Antibody Fv design against a Bacillota BMC domain-containing protein

The binder covers a hydrophobic patch where a helix of the target meets its strands, along with an adjoining loop and the acidic C-terminal tail. The target is a BMC domain-containing protein from Bacillota. All structures and effects on binding here are estimates from a structure prediction model, and none has been measured.

Target: MKGTALGLIETVGLTAAVTALDAACKTADVTLVGYEKVIGAGKAVSVAIQVVGEVAAVQAAVNAGAAAGGRVGKVLAARVIPRPHEEVDQLIKKFEKNLKKEEKKEE

Starting Fv: VH: QVQLQESGPGLVKPSETLSVTCTVSGGEVSEFLIAWGWIRQPPGKGLEWIGSIIHEGLTYYNPSLKSRVTISVDTSKNQFSLKLSSVTAADTAVYYCARARVIVRPRRGGLFSSAIKHWGQGTLVTVSS VL: DIQMTQSPSTLSASVGDSVTITCRASQSISSYLAWYQQKPGKAPKLLIYKASTLRSGVPSRFSGSGSGTEFTLTISSLQPDDFATYYCQQNYNYPYTFGQGTKLEIK

Computed backbone of the complex, before any changes:
Amino acid sequence: MKGTALGLIETVGLTAAVTALDAACKTADVTLVGYEKVIGAGKAVSVAIQVVGEVAAVQAAVNAGAAAGGRVGKVLAARVIPRPHEEVDQLIKKFEKNLKKEEKKEE
Amino acid sequence: QVQLQESGPGLVKPSETLSVTCTVSGGEVSEFLIAWGWIRQPPGKGLEWIGSIIHEGLTYYNPSLKSRVTISVDTSKNQFSLKLSSVTAADTAVYYCARARVIVRPRRGGLFSSAIKHWGQGTLVTVSS
Amino acid sequence: DIQMTQSPSTLSASVGDSVTITCRASQSISSYLAWYQQKPGKAPKLLIYKASTLRSGVPSRFSGSGSGTEFTLTISSLQPDDFATYYCQQNYNYPYTFGQGTKLEIK
Repeated sequence: MKGTALGLIETVGLTAAVTALDAACKTADVTLVGYEKVIGAGKAVSVAIQVVGEVAAVQAAVNAGAAAGGRVGKVLAARVIPRPHEEVDQLIKKFEKNLKKEEKKEE
Repeated sequence: QVQLQESGPGLVKPSETLSVTCTVSGGEVSEFLIAWGWIRQPPGKGLEWIGSIIHEGLTYYNPSLKSRVTISVDTSKNQFSLKLSSVTAADTAVYYCARARVIVRPRRGGLFSSAIKHWGQGTLVTVSS
Repeated sequence: DIQMTQSPSTLSASVGDSVTITCRASQSISSYLAWYQQKPGKAPKLLIYKASTLRSGVPSRFSGSGSGTEFTLTISSLQPDDFATYYCQQNYNYPYTFGQGTKLEIK
């Protein structure tokens, strides 16, 4: 179990997502544990990034990430879940497994 | 599966702009959390990192090249490009494009490139009168 | 800028020998170091990343070690295919920098 909070930032498009993640990680000690690209109605693309850490770190990271993302694009959502369910721990394990799969594909 | 191929001018005159394009196949230049980079190697010499682009608006350039470098992405052609202005003979090199994953480091903040697993074949650009 | 100093610049060895190439960083780079092999007229090929992790498909006679400022690449039981130029590279901080290279020649 790492950290006590989950942070979520959802943006329109990749540029805002990368900018939000960069700012979040520069601001506080948080760990990227997932992201999802979502294609909605009308082929709109959103990206949701997921970070974990101590509650205060995650709050700072999400605030800074949402602000930075909002300066270059649209932020659809920014949320902090202070005491995530055990399902979030399984999400973290799934993301780590997916990263290893991506490394194998590149080899 | 991902393949990178450079195309460049071969010969560029001093003071002009050198332009090299990298075509990506087996993957997309818009892939999330990928750093697309440029490295060069003067004939018979070592390797120099020129810069990288993660997405439009998030670029990193070698300070040794200062403001002469521009790296850009064209998603419609699945390409990324290097422009180097005001070239001299010192800019004669084989130019390589590269793909690396983005890493997020604990406590360092920000985004960095992994080691480079995918390189293009390289294209020689000569700066000569 | 983080300077990477490789030694030796040239190394002569015979098939079957074991050789070691060293790379020193001007400041700590933790374990953010890669080793590349390059043959004439070809692009560099990644052998080792994160200082000691072999890329899939790289023979086990290649090994890397070190952290901080001192790193080594060891090639045990040299094969004809191993005669090439080797570069280290740090990916700890911008700008990313390479060592000047080590040419491994057949004796």

Numbering is sequential along each chain. Binder residues are marked VH or VL, and unmarked residues belong to the target. Each mutant is made from, and compared with, the working design, meaning the best so far.

1. VH p.Leu33Pro (CDR-H1) with VH p.Gly109Asp (CDR-H3) is predicted to be severely damaging. VH Leu33 lies against Leu21 and Tyr35, while VH Gly109 grazes Cys25 and Lys26. The mutant cannot be placed reliably on the target. Proline may distort CDR-H1, or aspartate may crowd CDR-H3.

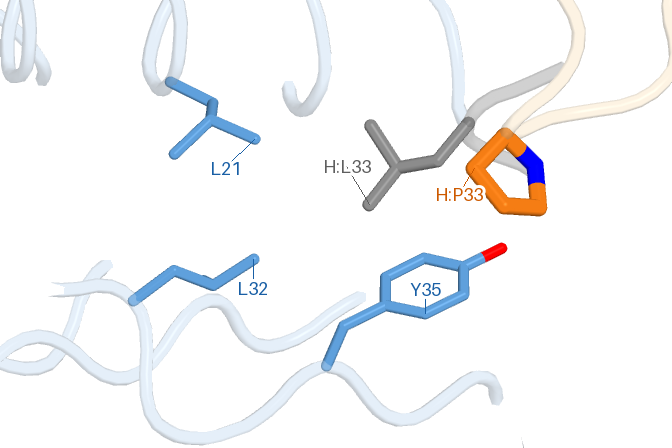
VH p.Leu33Pro near Leu21, Leu32 and Tyr35, with the old side chain gray, the new one orange and target residues blue. These views use one predicted model apiece and draw its polar contacts as dashes; some don't hold up in repeat predictions, and the text doesn't count them.

2. VH p.Arg101Tyr and VH p.Leu111Ile, both in CDR-H3, are predicted to be tolerated. Tyrosine replaces a salt bridge to Glu106 with hydrogen bonds. Isoleucine, similarly hydrophobic, keeps leucine's packing against Leu21 and Asp22 and its backbone hydrogen bond to Asp22. With no clear gain, neither is kept.

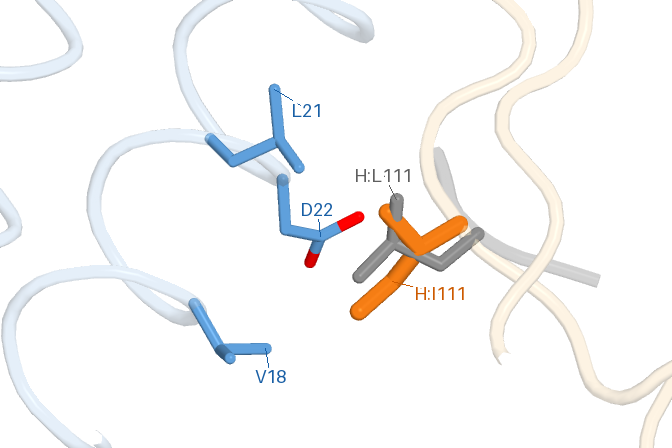
VH p.Leu111Ile beside Val18, Leu21 and Asp22.

3. With VH p.Ser30Asp (CDR-H1) and VH p.Arg107Gly (CDR-H3), the modelled interaction gets stronger. Aspartate rests against Leu14, which serine only brushed. Glycine gives up arginine's salt bridge to Asp29 but hydrogen-bonds to it through the backbone, perhaps helped by its flexibility. Either change could be responsible, and both enter the working design.

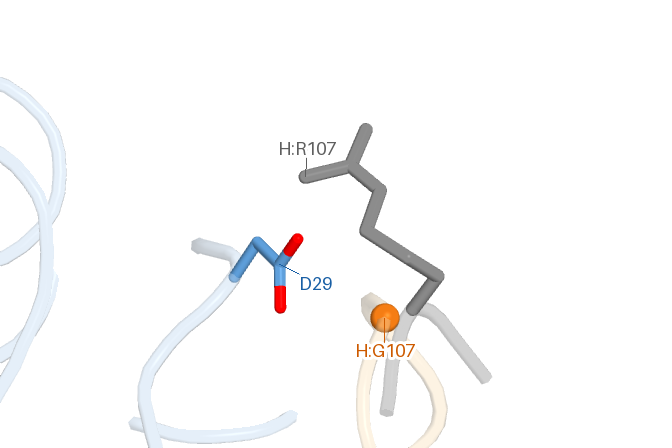
VH p.Arg107Gly beside Asp29.

4. The calculation strongly disfavors VH p.Phe32Tyr (CDR-H1) with VH p.Arg99Lys (CDR-H3). VH Phe32 fills a pocket lined by Leu14, Ala17, Val18, Tyr35, Val47 and Ile49, and VH Arg99 forms a salt bridge with Glu106. No dependable binding mode emerges. Burying a hydroxyl may be costly, as may losing arginine's reach.

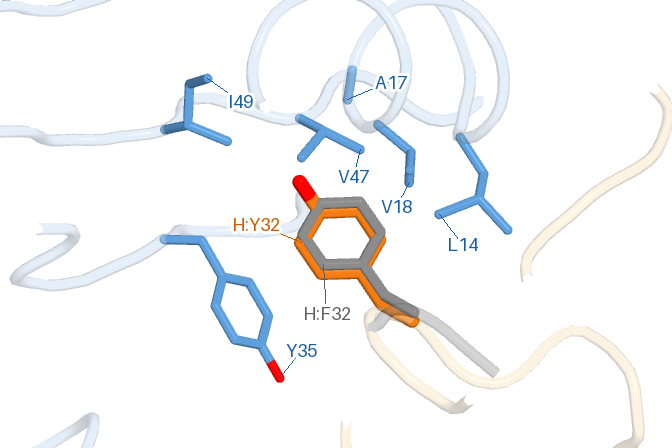
VH p.Phe32Tyr among Leu14, Ala17, Val18, Tyr35, Val47 and Ile49.

5. VH p.Leu58Lys (CDR-H2) plus VL p.Ser56His (CDR-L2) is predicted to diminish binding sharply. Leucine's packing against Asp22 gives way to a faint lysine contact with Thr15, and histidine loses serine's light touch on Glu107. The binder also shifts on the target, making the cause hard to locate.

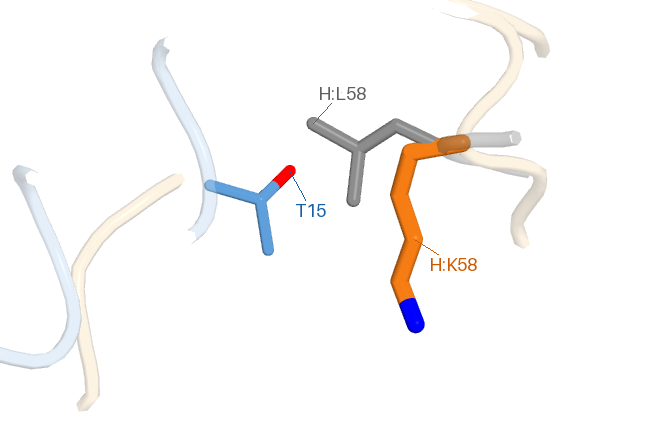
VH p.Leu58Lys near Thr15, with the old binder laid onto the new pose.

6. VH p.His55Thr (CDR-H2) and VH p.Pro106Arg (CDR-H3) leave the modelled interaction essentially unchanged. Threonine retains histidine's packing against Thr15 and Val18 and adds a hydrogen bond to Thr15. Arginine, like proline, only skims Asp29, forming no salt bridge. The working design stands.

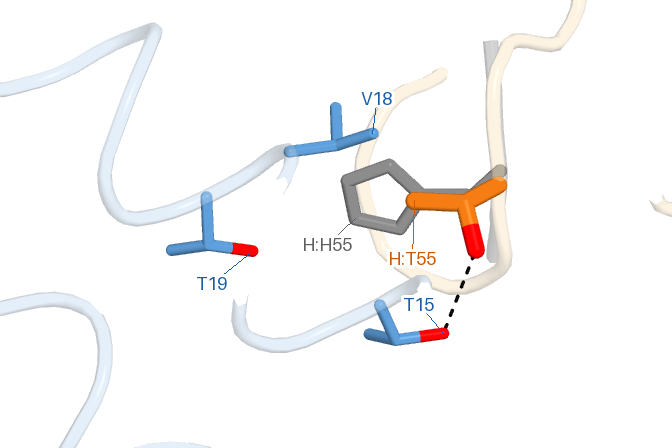
VH p.His55Thr beside Thr15, Val18 and Thr19.

7. The CDR-H1 pair VH p.Asp30Leu and VH p.Ile34Tyr is computed to be highly unfavorable. Although hydrophobic, leucine makes less contact with Leu14 than aspartate did, and tyrosine stays as marginal to Glu106 as isoleucine. VH Ile54 comes away from Val18. These small differences do not readily explain so large a drop.

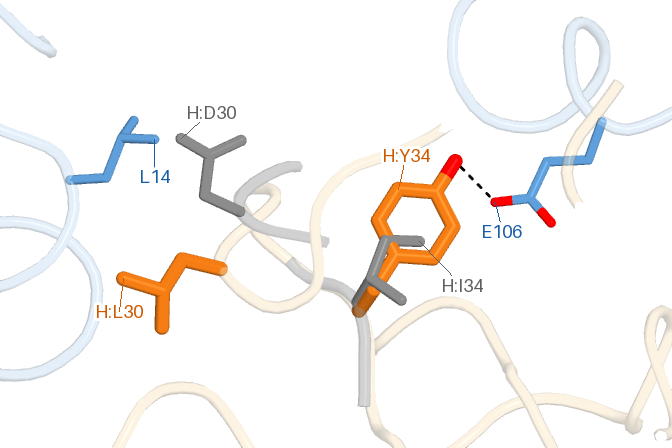
VH p.Asp30Leu and VH p.Ile34Tyr with Leu14 and Glu106.

8. Combining VH p.Glu31Thr (CDR-H1) with VH p.His55Ser (CDR-H2) is predicted to be neutral. Threonine removes a negative charge near Glu106 and just reaches Leu14. The smaller serine keeps histidine's contact with Thr15 but loses Val18. Reduced repulsion may offset reduced packing, and neither change is adopted.

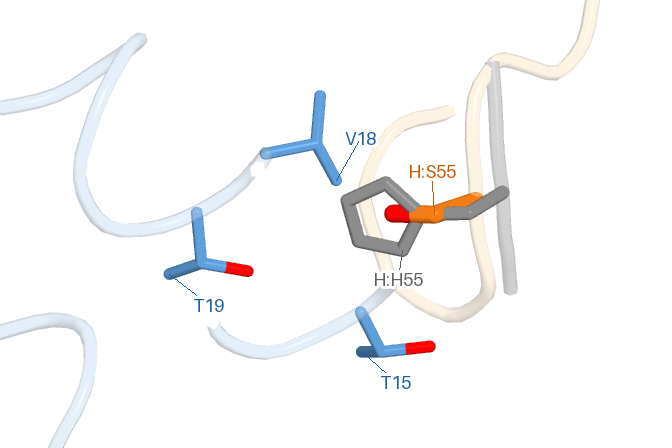
VH p.His55Ser beside Thr15, Val18 and Thr19.

9. VH p.Ile103Arg and VH p.Gly107Arg, both in CDR-H3, are predicted to boost binding. Where isoleucine had no lasting contact, VH Arg103 forms a salt bridge with Glu103, suiting the acidic tail. The restored VH Arg107 keeps the backbone hydrogen bond to Asp29 and adds packing. VH Val104 also reaches Leu21. Both changes carry forward, their contributions unresolved.

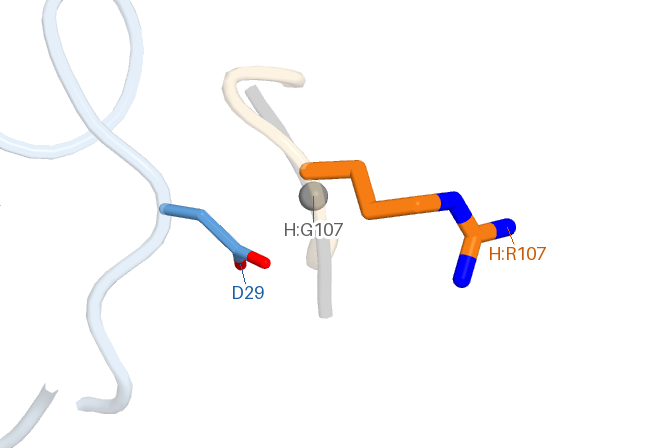
VH p.Gly107Arg beside Asp29.

10. The modelled interaction gets much weaker with VH p.Gly110Phe and VH p.Leu111Lys in CDR-H3. Glycine's backbone hydrogen bond to Cys25 disappears. Phenylalanine takes over leucine's contacts with Leu21 and Asp22 and reaches Val18, while lysine finds no stable partner. VH Arg108 leaves Thr27 and VH Leu33 leaves Leu21, suggesting a rearrangement that disturbs neighboring packing.

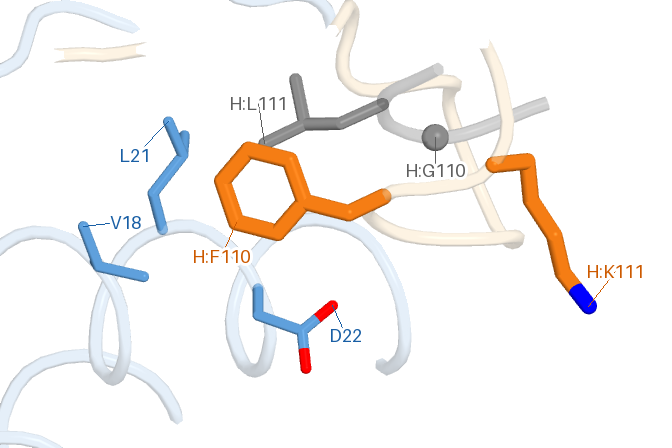
VH p.Gly110Phe and VH p.Leu111Lys near Val18, Leu21 and Asp22, with the old binder laid onto the new pose.

11. VH p.His55Arg (CDR-H2) with VH p.Gly109Ala (CDR-H3) is disfavored by the calculation. Arginine adds Thr15 to histidine's contacts with Leu14 and Val18. Alanine loses glycine's backbone hydrogen bond to Cys25, only grazing it and Lys26. The loop may need glycine's freedom, though a charge beside the hydrophobic patch could also cost.

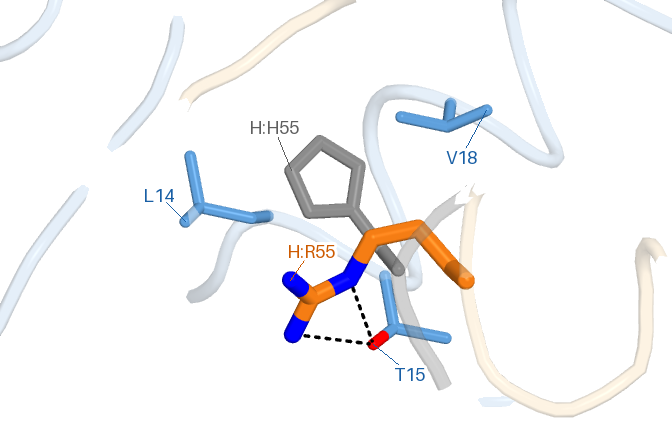
VH p.His55Arg beside Leu14, Thr15 and Val18.

12. VH p.Arg107Gly together with VH p.Phe112Gln, both in CDR-H3, is predicted to be advantageous. Glycine preserves the backbone hydrogen bond to Asp29 without arginine's packing. Neither side chain at VH position 112 engages the target steadily, VH Arg103 loses its salt bridge, and VH Val104 leaves Leu21. The contacts therefore do not explain the gain. Both changes join the working design.

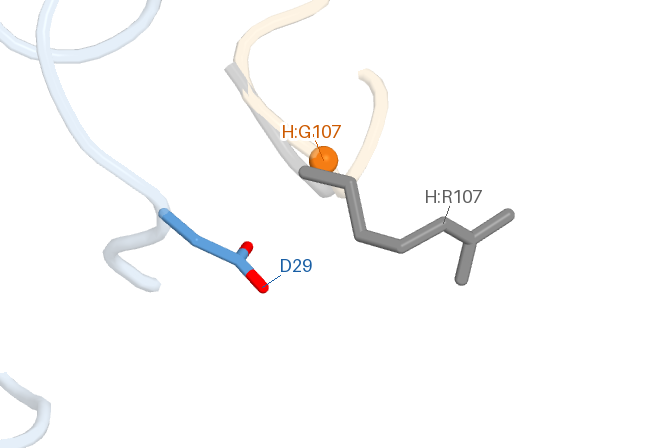
VH p.Arg107Gly next to Asp29.

13. In CDR-H2, VH p.Ile54Leu and VH p.Leu58Arg are computed to be unfavorable. VH Leu54 largely loses isoleucine's packing against Val18. Arginine keeps its predecessor's Val18 contact and adds a hydrogen bond to Thr19 and a salt bridge to Asp22. New polar bonds, here and elsewhere, may not repay the looser hydrophobic fit.

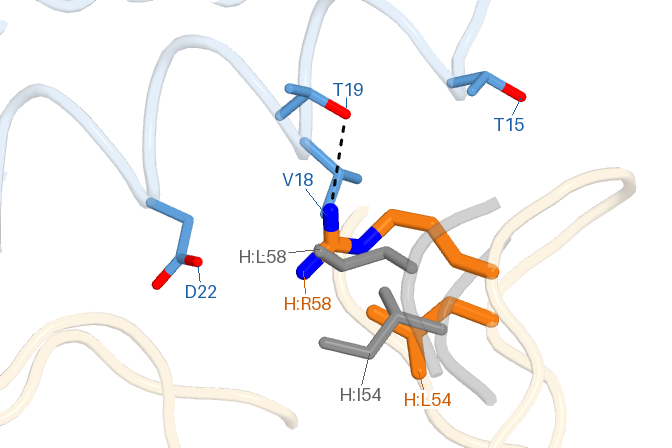
VH p.Ile54Leu and VH p.Leu58Arg near Thr15, Val18, Thr19 and Asp22.

14. A large loss of binding is predicted for VH p.Gly110Leu (CDR-H3) with VL p.Leu54Trp (CDR-L2). VH Leu110 trades the backbone hydrogen bond to Cys25 for contacts with Leu21 and Asp22. VH Gly107 releases Asp29, and VH Arg108 releases Lys26 and Thr27, so the added side chain probably reshapes the loop. Tryptophan loses the slight contact VL Leu54 had with Lys104.

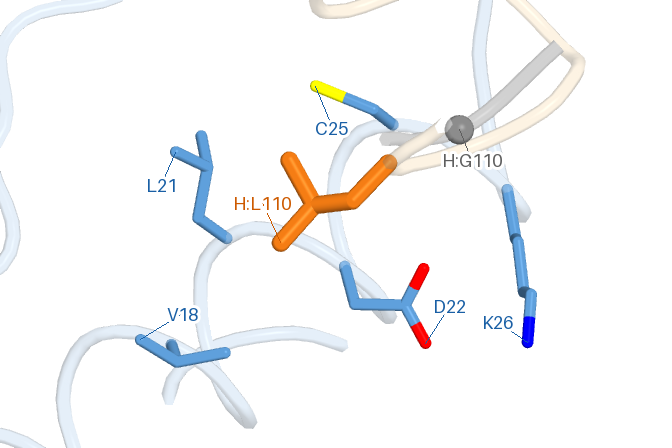
VH p.Gly110Leu near Val18, Leu21, Asp22, Cys25 and Lys26.

15. VH p.Phe32Arg and VH p.Leu33Glu in CDR-H1 are strongly disfavored by the calculation. The original residues fill the hydrophobic pocket and cover Leu21 and Tyr35, whereas the mutant has no trustworthy placement. Burying charges in this nonpolar surface is the likely penalty.

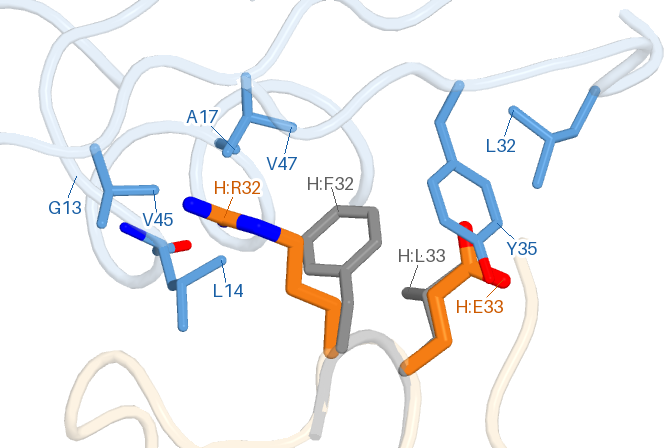
VH p.Phe32Arg and VH p.Leu33Glu near Leu14, Ala17, Leu32, Tyr35 and Val47, with the mutant laid onto the earlier design's pose.

16. With VH p.Arg99Leu and VH p.Gly110Ser in CDR-H3, the modelled interaction gets far weaker. Leucine cannot replace the salt bridge to Glu106. Serine loses the backbone bond to Cys25 and only brushes Asp22 and Lys26, and VH Gly107 again releases Asp29. Even a small side chain may upset this loop, although the lost charge is an equally plausible cause.

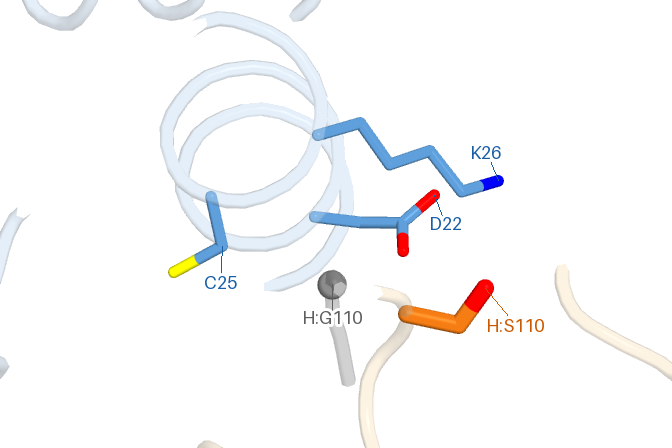
VH p.Gly110Ser near Asp22, Cys25 and Lys26.

17. VH p.Arg99His plus VH p.Lys117Met, both in CDR-H3, is predicted to be very damaging. Histidine loses the salt bridge to Glu106. Methionine rests against Glu106 and Glu107 but lacks lysine's salt bridge to Glu107 and hydrogen bond to the Glu103 backbone. VL Tyr49 also loses its hydrogen bond to Glu107. Packing seems a poor substitute for positive charge here.

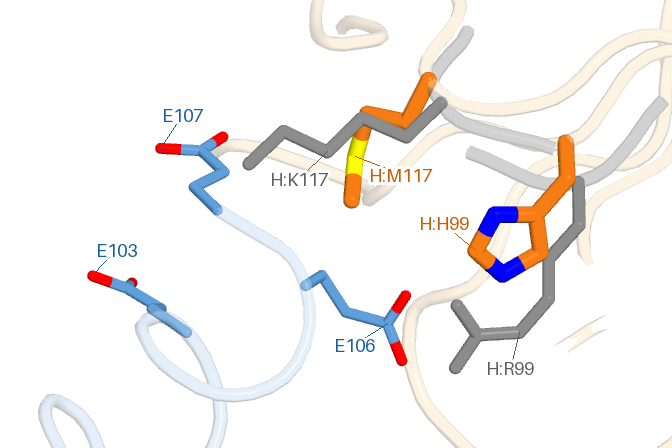
VH p.Arg99His and VH p.Lys117Met near Glu103, Glu106 and Glu107.

The best design is mutant 12, which differs from the start by VH p.Ser30Asp, p.Ile103Arg, p.Arg107Gly and p.Phe112Gln. It is predicted to bind far better than the starting Fv, and its interface is modelled with confidence.

Final Fv: VH: QVQLQESGPGLVKPSETLSVTCTVSGGEVDEFLIAWGWIRQPPGKGLEWIGSIIHEGLTYYNPSLKSRVTISVDTSKNQFSLKLSSVTAADTAVYYCARARVRVRPGRGGLQSSAIKHWGQGTLVTVSS VL: DIQMTQSPSTLSASVGDSVTITCRASQSISSYLAWYQQKPGKAPKLLIYKASTLRSGVPSRFSGSGSGTEFTLTISSLQPDDFATYYCQQNYNYPYTFGQGTKLEIK

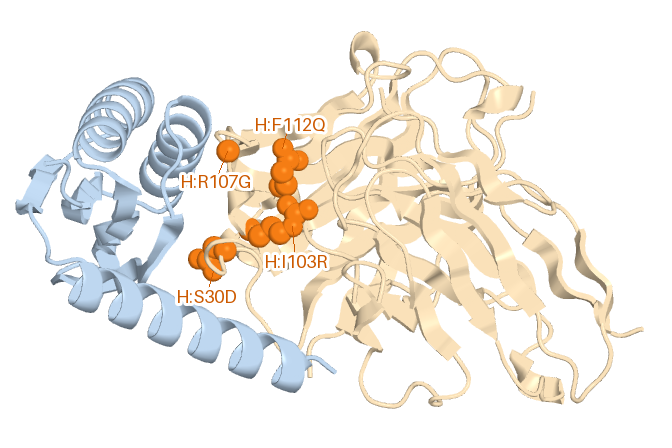
The final complex, with the target pale blue, the binder pale orange and side chains that differ from the start as orange spheres.

Since every mutant carries paired changes, preferences at single positions are inferences. On the hydrophobic patch, the predictions favor nonpolar side chains: VH Phe32 in the pocket, VH Leu33 against Leu21 and Tyr35, VH Ile54 and VH Leu58 against Val18, and leucine or isoleucine at VH position 111. VH position 55 accepts histidine, threonine or serine.

Around Cys25 and Asp29, they favor backbone hydrogen bonds from CDR-H3, with glycine at VH positions 109 and 110. Either glycine or arginine can serve at VH position 107. On the acidic tail, they favor VH Arg99 at Glu106 and VH Lys117 at Glu107, supported by hydrogen bonds from VL Tyr49 and VL Ser56. VH position 101 can meet Glu106 with arginine or tyrosine.

The predictions argue against polar or charged groups in the pocket, side chains at VH positions 109 and 110, replacing VH Arg99, and trading hydrophobic fit for extra salt bridges.